# Mutating a minibinder against L-2-amino-thiazoline-4-carboxylic acid hydrolase

The target was a bacterial L-2-amino-thiazoline-4-carboxylic acid hydrolase.

Target sequence: MTMLGNLNTILPEPVSDENEEVILDLLKRKVKGAAEIAVLLLNAMEERFGPEAREVVRQMGAGRSPTPRENAGEPESDLQEFCAQMEKNAAGSHTLERVTDEPDRIGYLFTRCLWAEAFLELGERELGLVMCASDKPTIKSHNPRLGFARTKMIMNGDDACDHVFFVEK

Starting binder sequence: MDFEFSDEDFAEAKELAMELMKYMSENNGSDEEVAKYFLKSMEEADEDDEEELMKKVVLLLNAYLNVSKIFLMSPEEVFEFLSSFS

Modelled complex:
Amino acid sequence: MTMLGNLNTILPEPVSDENEEVILDLLKRKVKGAAEIAVLLLNAMEERFGPEAREVVRQMGAGRSPTPRENAGEPESDLQEFCAQMEKNAAGSHTLERVTDEPDRIGYLFTRCLWAEAFLELGERELGLVMCASDKPTIKSHNPRLGFARTKMIMNGDDACDHVFFVEK
Amino acid sequence: MDFEFSDEDFAEAKELAMELMKYMSENNGSDEEVAKYFLKSMEEADEDDEEELMKKVVLLLNAYLNVSKIFLMSPEEVFEFLSSFS
Repeated sequence: MTMLGNLNTILPEPVSDENEEVILDLLKRKVKGAAEIAVLLLNAMEERFGPEAREVVRQMGAGRSPTPRENAGEPESDLQEFCAQMEKNAAGSHTLERVTDEPDRIGYLFTRCLWAEAFLELGERELGLVMCASDKPTIKSHNPRLGFARTKMIMNGDDACDHVFFVEK
Repeated sequence: MDFEFSDEDFAEAKELAMELMKYMSENNGSDEEVAKYFLKSMEEADEDDEEELMKKVVLLLNAYLNVSKIFLMSPEEVFEFLSSFS
């Protein structure tokens, strides 16, 4: 599955393979631009507040508490809804594939992440990890009876991310 | 690190992140305009509230990362952009 293949699953009309290089270049530029802004902001904060700013940002990402949405529904239904939306949201920056698909458990293999490419190229892996750390709080915010796990991260140098979203027992 | 954030802090940071997104959309993702907006916000803050300012800008950065992580180019925008190359 290519990144264009994932993107074509959500486009009104599919884009032909002959345009794949142009599309990928645009997606890379958009993601890298956003990552560069994040790095610029972090550097400005460090200049303004001193080196402690980087540590506070790192700890914030790791310690963020979820705020559940008001109308959390049935966990299995909410799991399916969350994952369908996550796939759409990820299609422009990731290559991903469902590898487990059960009513109470959906597993993914991410083989490419433009965010990881951008932050690693910028030498800001720790800031990139702040972004990755949001995955668990985000699904908890959607429904607190849902869980998240992974054992591999592209941002840490692994070949893939193996995200699993599931209903907590 | 025991930096605590209130619901009001998060609400304010989300509001700033939405303004930043709006700047990105209106300026075709111009990094310079976004950086100017953020830096201006830090310069205009009350110096007596240094800790409060740090909390807000840390939340803004975190909100920006979360918003940016969500692919914001809608399928319609991608299609329209690609059509301009034909």

All structures and binding outcomes described here were predicted by computer, and none was measured.

## Design 1: Glu50Tyr + Leu65Tyr + Ile70Tyr

The takeaway for Glu50Tyr + Leu65Tyr + Ile70Tyr was that predicted binding deteriorated sharply. On the binder's third helix, Glu50 had formed a salt bridge with target Arg48, Leu65 had rested against target Val130 and Met131, and Ile70 had met target Asn89. The mutant could not be placed reliably on the target. Lost charge or added bulk may have been responsible, and the starting binder remained the incumbent.

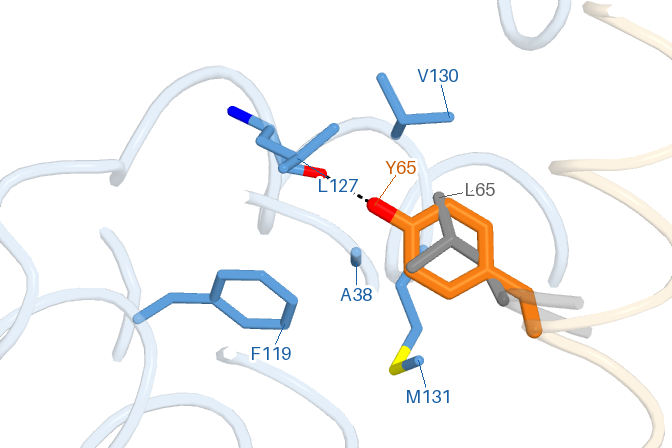
Leu65Tyr near target Ala38, Phe119, Leu127, Val130 and Met131, with the old side chain gray, the new one orange and target residues blue. In every panel, a dashed line is a polar contact in that particular model; the text follows the consensus of the predictions, so the two can differ.

## Design 2: Leu65Ala

Leu65Ala rendered the binder far less potent in predicted binding and was discarded. No dependable bound structure emerged. Alanine was probably too short to fill leucine's place against target Val130 and Met131. As a lone mutation, it showed how much the modelled interface depended on this side chain.

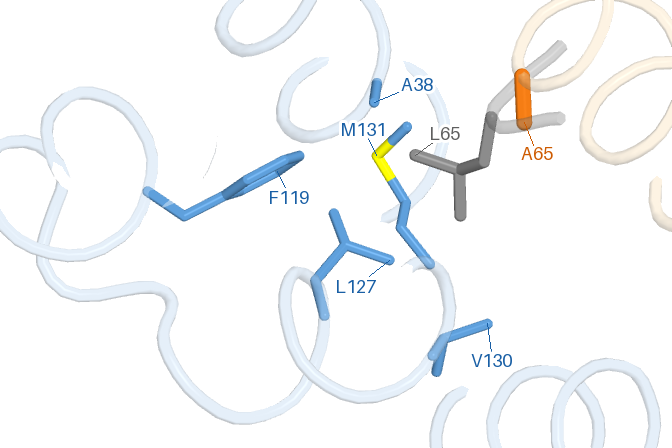
Leu65Ala among target Ala38, Phe119, Leu127, Val130 and Met131.

## Design 3: Val58Thr

Grafting Val58Thr onto the incumbent improved its predicted grip, and the mutation was carried forward. On the third helix, valine had touched target Met45, Val56, Val57 and Met60. Threonine, similar in shape but bearing a hydroxyl, kept all but Met45. Binder Met42 also reached target Arg48, while binder Ile70 eased away from target Asn89. These shifts did not clearly explain the gain.

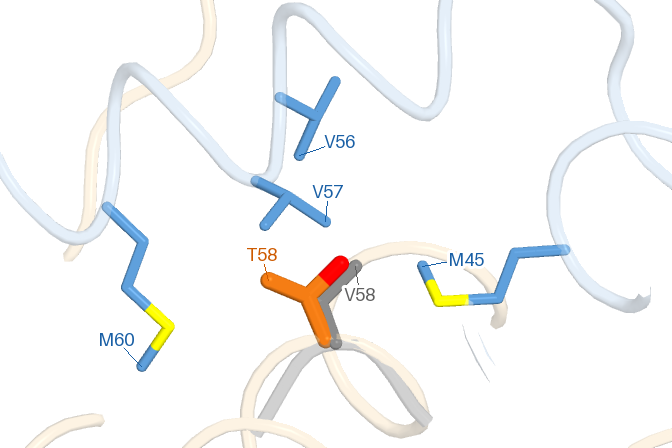
Val58Thr beside target Met45, Val56, Val57 and Met60.

## Design 4: Ser68Ile

With Ser68Ile, the binder was predicted to hold the target more firmly, and it became the incumbent. The third-helix serine had reached only target Trp115, whereas isoleucine also met Ala34 and Met131. The larger, nonpolar side chain probably filled a hydrophobic space that serine had left partly empty. Elsewhere, binder Met24 met target Ala34, binder Leu65 reached target Leu127, and binder Asn66 hydrogen-bonded to target Thr138.

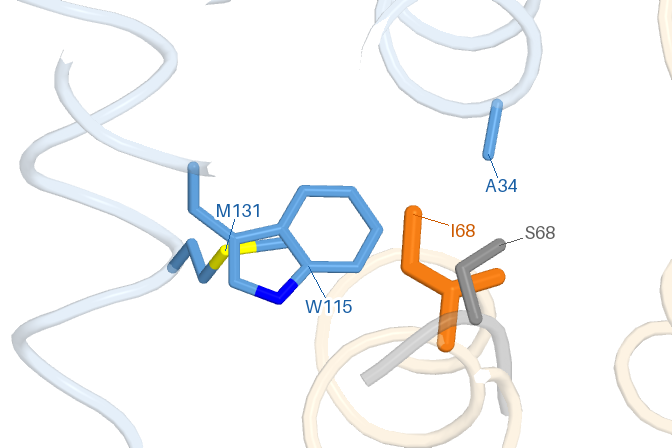
Ser68Ile with target Ala34, Trp115 and Met131.

## Design 5: Thr58Val + Lys69Tyr + Leu72Trp

As for Thr58Val + Lys69Tyr + Leu72Trp, the binder ended up with worse predicted binding, and the incumbent stood. Valine regained target Met45 but reversed an earlier helpful mutation. Tyrosine exchanged lysine's salt bridge with target Asp135 for a hydrogen bond and reached target His94 and Trp115. Tryptophan added target Val31 and Ala34 to leucine's partners, Lys30 and Trp115. However, binder Met73 lost target Leu27, Val31 and Gly92, perhaps displaced by the new rings.

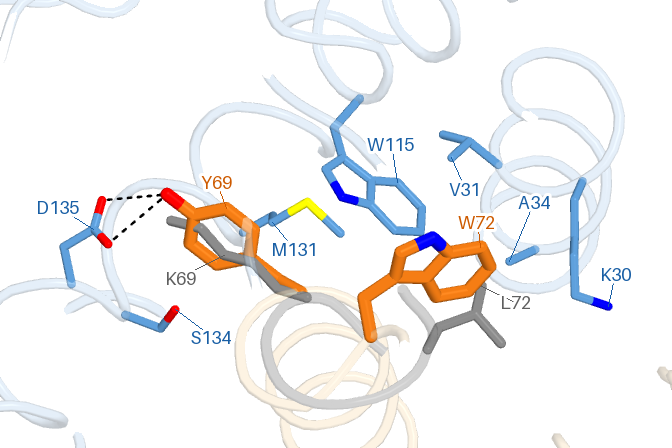
Lys69Tyr + Leu72Trp near target Lys30, Val31, Ala34, Trp115, Met131, Ser134 and Asp135.

## Design 6: Met54Arg + Ile70Tyr + Ser74Gly

For Met54Arg + Ile70Tyr + Ser74Gly, the takeaway was that predicted binding held steady, and none was kept. Arginine preserved methionine's contact with target Phe49, plausibly through its hydrocarbon stem. Isoleucine had only grazed target Asn89 and Thr138; tyrosine leaned on Thr138 and hydrogen-bonded to target Asp135 and, through its backbone, Asn89. Glycine, like the loop serine it replaced, stayed peripheral. The added hydrogen bonds brought no net benefit.

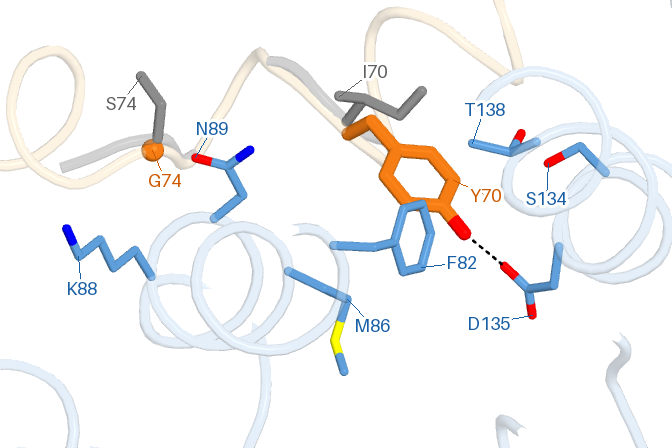
Ile70Tyr + Ser74Gly near target Phe82, Met86, Lys88, Asn89, Ser134, Asp135 and Thr138.

## Design 7: Phe38Asn + Leu59Val + Asn66Lys

Phe38Asn + Leu59Val + Asn66Lys made the binder less potent in the prediction and was rejected. On the second helix, asparagine still met target Leu41 but offered less nonpolar surface than phenylalanine. Valine engaged target Met60, which leucine had only brushed. Binder Asn66 had touched target Ser134 and hydrogen-bonded to Thr138, whereas lysine merely lay against Thr138. Losing either the ring or that bond could have mattered.

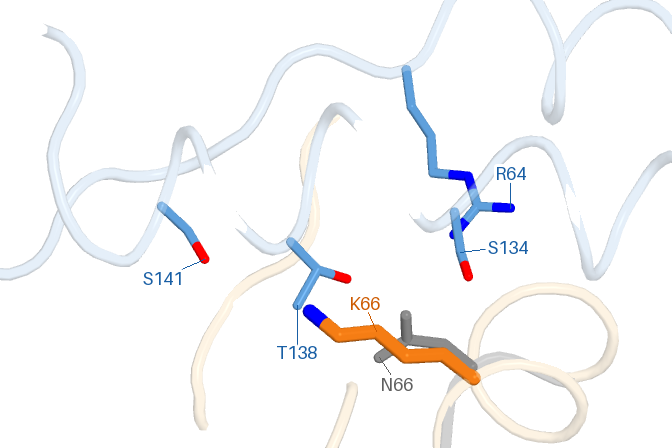
Asn66Lys with target Arg64, Ser134, Thr138 and Ser141.

## Design 8: Ala13Leu

Adding Ala13Leu to the incumbent greatly loosened its predicted grip, so alanine stayed. This first-helix position had made no consistent target contact, and leucine reached target Met60 and Arg64. Yet binder Asp7 lost its hydrogen bond to target Thr67, and binder Met24 left target Ala34 and Ile37. The extra bulk may have levered the helix out of position.

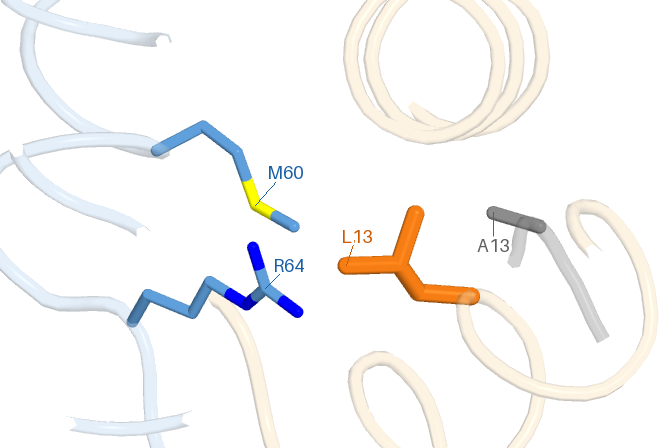
Ala13Leu beside target Met60 and Arg64, with the old binder overlaid on the new pose.

## Design 9: Phe81Trp

With Phe81Trp, the modelled binder held the target about as firmly, and the incumbent stood. Both rings lay against target Leu26 and Lys30 from the binder's fourth helix, and tryptophan added a hydrogen bond to the backbone of Leu26. That bond may have done little more than replace one to water.

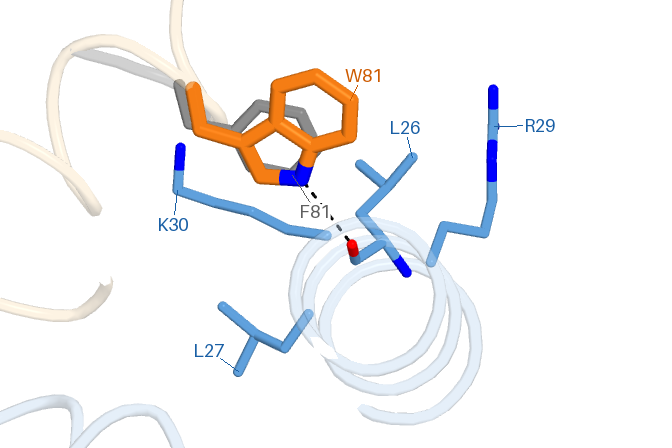
Phe81Trp alongside target Leu26, Leu27, Arg29 and Lys30.

## Design 10: Phe79Tyr

As for Phe79Tyr, the binder was predicted to bind about as well as before, and the mutation was not retained. The fourth-helix phenylalanine had touched Leu11 and Pro12 in a target loop, while tyrosine kept only Leu11. Its hydroxyl found no hydrogen-bond partner on the target.

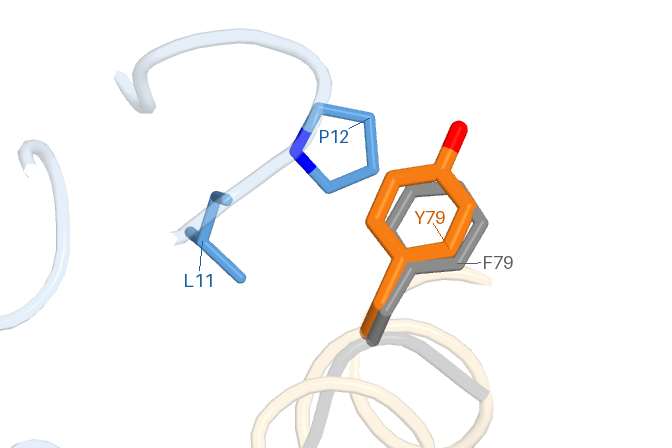
Phe79Tyr next to target Leu11 and Pro12.

## Design 11: Phe3Leu + Glu32Lys + Leu72Gln

The upshot of Phe3Leu + Glu32Lys + Leu72Gln was that computed binding deteriorated, so the set was dropped. Near the binder's amino terminus, leucine kept phenylalanine's contact with target Val56. The second-helix charge reversal removed a faint contact with target Leu40. Glutamine gave up target Lys30 and Trp115 and only skimmed Gln85 and Asn89, suggesting that a polar amide suited leucine's site poorly, although its effect was not isolated.

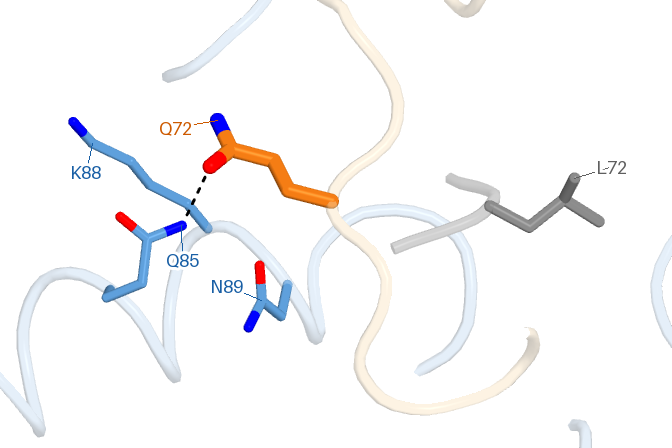
Leu72Gln near target Gln85, Lys88 and Asn89, with the old binder overlaid on the new pose.

## Design 12: Met42Ile + Val57Ala + Phe81Met

Met42Ile + Val57Ala + Phe81Met left the binder neither more nor less potent in the prediction, and the incumbent remained. Isoleucine grazed target Phe49, where methionine had lacked a stable partner. Alanine kept valine's contact with target Met45 and added Phe49. Flexible methionine at binder position 81 retained target Leu26 and Lys30 and added Leu27. These sites seemed tolerant of different nonpolar shapes.

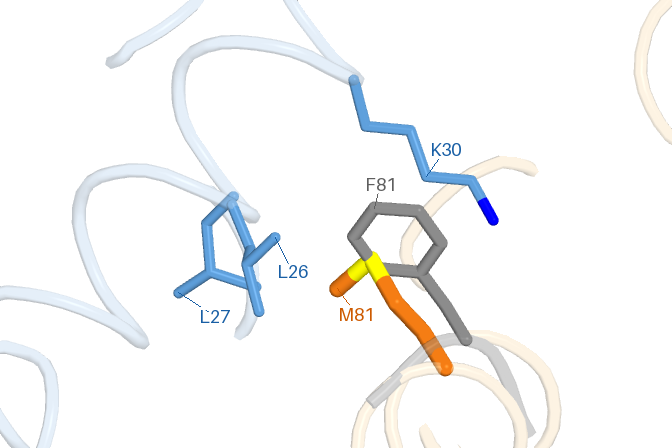
Phe81Met against target Leu26, Leu27 and Lys30.

## Design 13: Ser25Pro + Leu72Ile + Val78Ala

Grafting Ser25Pro + Leu72Ile + Val78Ala onto the incumbent severely loosened its predicted grip, and all were discarded. Proline lost serine's light touch on target Lys30 and, lacking a backbone amide hydrogen, may have disturbed the first helix. Isoleucine kept target Lys30 and Trp115 and gained Val31, which binder Met73 lost. Alanine scarcely reached target Leu7, where valine had rested. No single cause could be assigned.

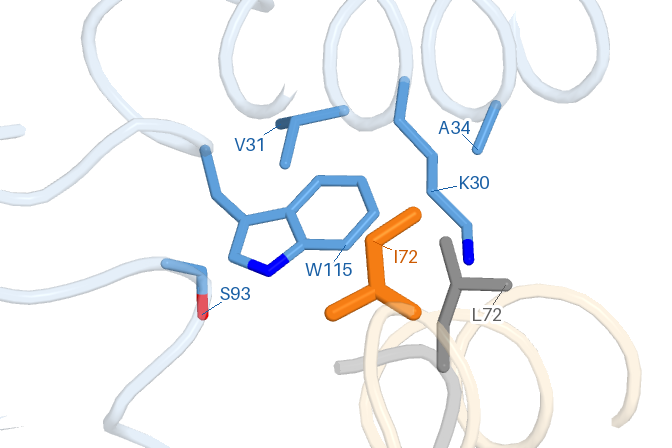
Leu72Ile among target Lys30, Val31, Ala34, Ser93 and Trp115.

## Design 14: Phe10Tyr + Met42Tyr + Leu53Lys

With Phe10Tyr + Met42Tyr + Leu53Lys, the binder was expected to hold the target more firmly, and it became the incumbent. Binder Tyr10 kept the first-helix contact with target Arg64 and added a hydrogen bond that phenylalanine could not provide. Binder position 42, previously unengaged, now brushed target Arg48. Lysine lay against target Phe49 as leucine had, and binder Leu20 gained target Ile37. The new bond was a plausible contributor, but the gain belonged to the set.

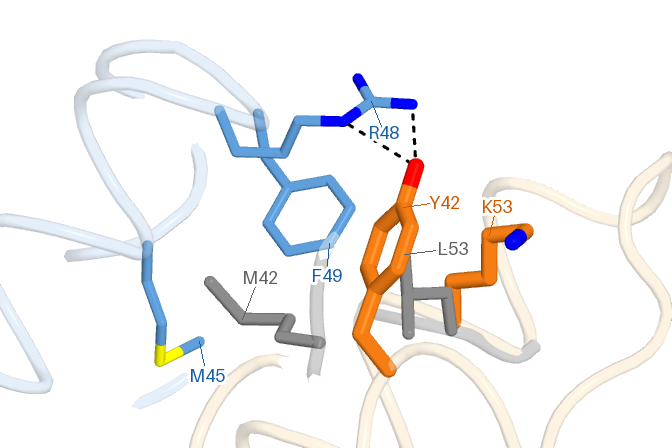
Leu53Lys + Met42Tyr near target Met45, Arg48 and Phe49.

## Design 15: Leu72Met

As for Leu72Met, the binder ended up binding worse in the prediction, so leucine stayed. Methionine retained target Lys30 and Trp115 and added Ala34. Meanwhile, binder Leu65 lost target Phe119 and Leu127, and binder Leu20 lost target Ile37. The longer side chain may have gained its local contact at the expense of the fit elsewhere.

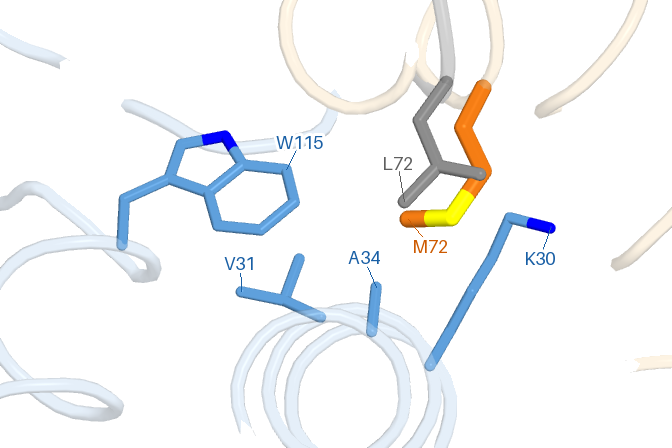
Leu72Met with target Lys30, Val31, Ala34 and Trp115.

## Design 16: Leu39Met + Met54Leu + Val57Ala

The takeaway for Leu39Met + Met54Leu + Val57Ala was that predicted binding improved, and all were carried forward. Second-helix position 39 had no lasting target contact in either form. On the third helix, Leu54 kept target Phe49 and Val56, and Ala57 kept target Met45. Binder Leu20 gained target Leu41, and binder Asn66 moved its hydrogen bond from target Thr138 to Ser134. Subtle repacking was possible, but the mutated residues' contacts left the gain unexplained.

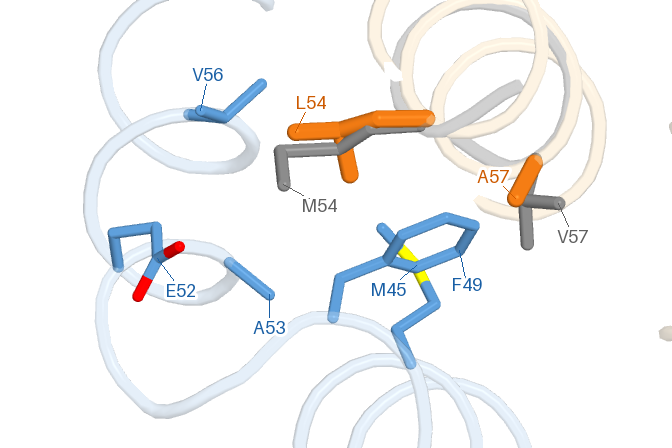
Met54Leu + Val57Ala beside target Met45, Phe49, Glu52, Ala53 and Val56.

## Design 17: Ile70Phe + Phe79Gln + Ser86Leu

Ile70Phe + Phe79Gln + Ser86Leu rendered the binder less potent in modelled binding and was set aside. Phenylalanine settled against target Thr138, which isoleucine had only skimmed. Glutamine kept target Pro12 and hydrogen-bonded to the backbone of target Ile10, while the previously unengaged terminal residue grazed target Val15 and Ile23. Binder Leu20, Val34 and Phe38 lost target Ile37, Leu41 and Ala44, respectively, perhaps outweighing those peripheral gains.

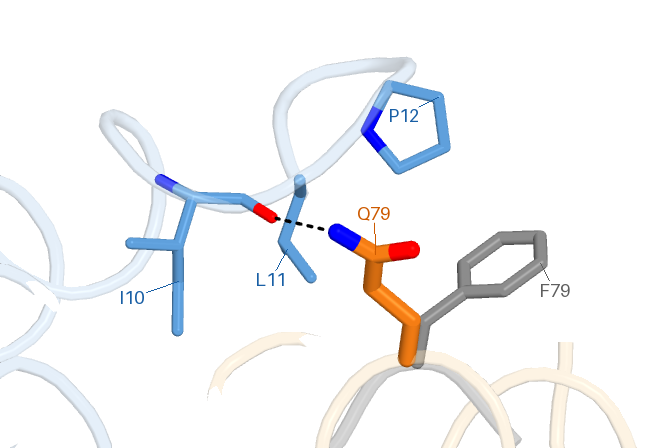
Phe79Gln near target Ile10, Leu11 and Pro12.

## Design 18: Phe38Leu

Introducing Phe38Leu into the incumbent left its predicted grip essentially unchanged, and phenylalanine was retained. The ring had spanned target Ala44, Met45, Arg48 and Phe49, whereas leucine met only Leu41. New hydrogen bonds from binder Asp2 and the backbone of binder Phe3 to target Gln59 may have compensated.

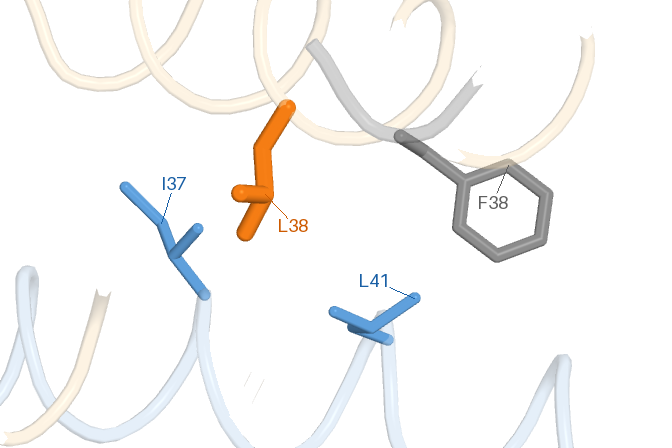
Phe38Leu near target Ile37 and Leu41, with the old binder overlaid on the new pose.

## The final design

Design 16 was the best overall, with far better predicted binding than the starting binder. It carried Phe10Tyr + Leu39Met + Met42Tyr + Leu53Lys + Met54Leu + Val57Ala + Val58Thr + Ser68Ile.

Final binder sequence: MDFEFSDEDYAEAKELAMELMKYMSENNGSDEEVAKYFMKSYEEADEDDEEEKLKKATLLLNAYLNVIKIFLMSPEEVFEFLSSFS

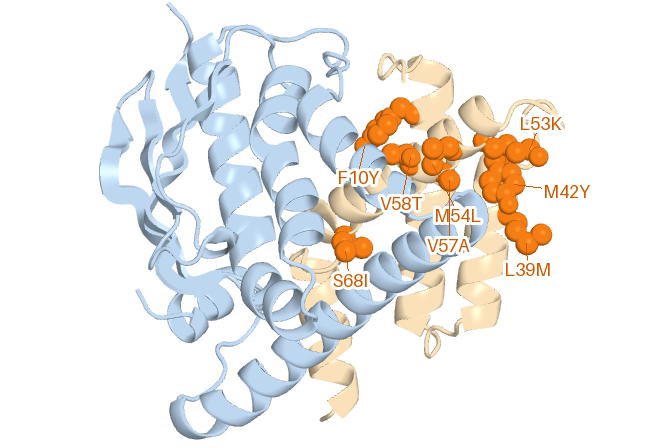
The whole final complex, with the target pale blue, the binder pale orange and side chains that differ from the start as orange spheres.

## What the predictions favored

The predictions favored a closely fitted hydrophobic face on the binder's third helix. Binder Leu61 nestled among target Ala38, Leu41, Leu42, Met45, Val57 and Leu127, and binder Tyr64 hydrogen-bonded to the backbone of target Ala34, although neither was varied. Single mutations supported leucine over alanine at binder position 65, isoleucine over serine at 68, and leucine over methionine at 72. Together these covered the target surface around Trp115 and Met131.

Polar residues bordered that face. Threonine was preferred to valine at binder position 58. Binder Glu50 and Lys69 formed salt bridges with target Arg48 and Asp135, and binder Asn66 and Tyr10 hydrogen-bonded to target Ser134 and Arg64, respectively. Support for these pairings, as for binder Leu54 and Ala57, came only from combined mutations. Farther out, binder positions 38, 79 and 81 tolerated other sizeable hydrophobic or aromatic side chains.

The predictions disfavored shrinking binder Leu65 or enlarging binder Ala13 to leucine. Every design that replaced binder Leu72 also fared worse, as did the one with proline in the first helix. Overall, they favored filling available nonpolar space while preserving the surrounding fit, since a new contact alone did not ensure better predicted binding.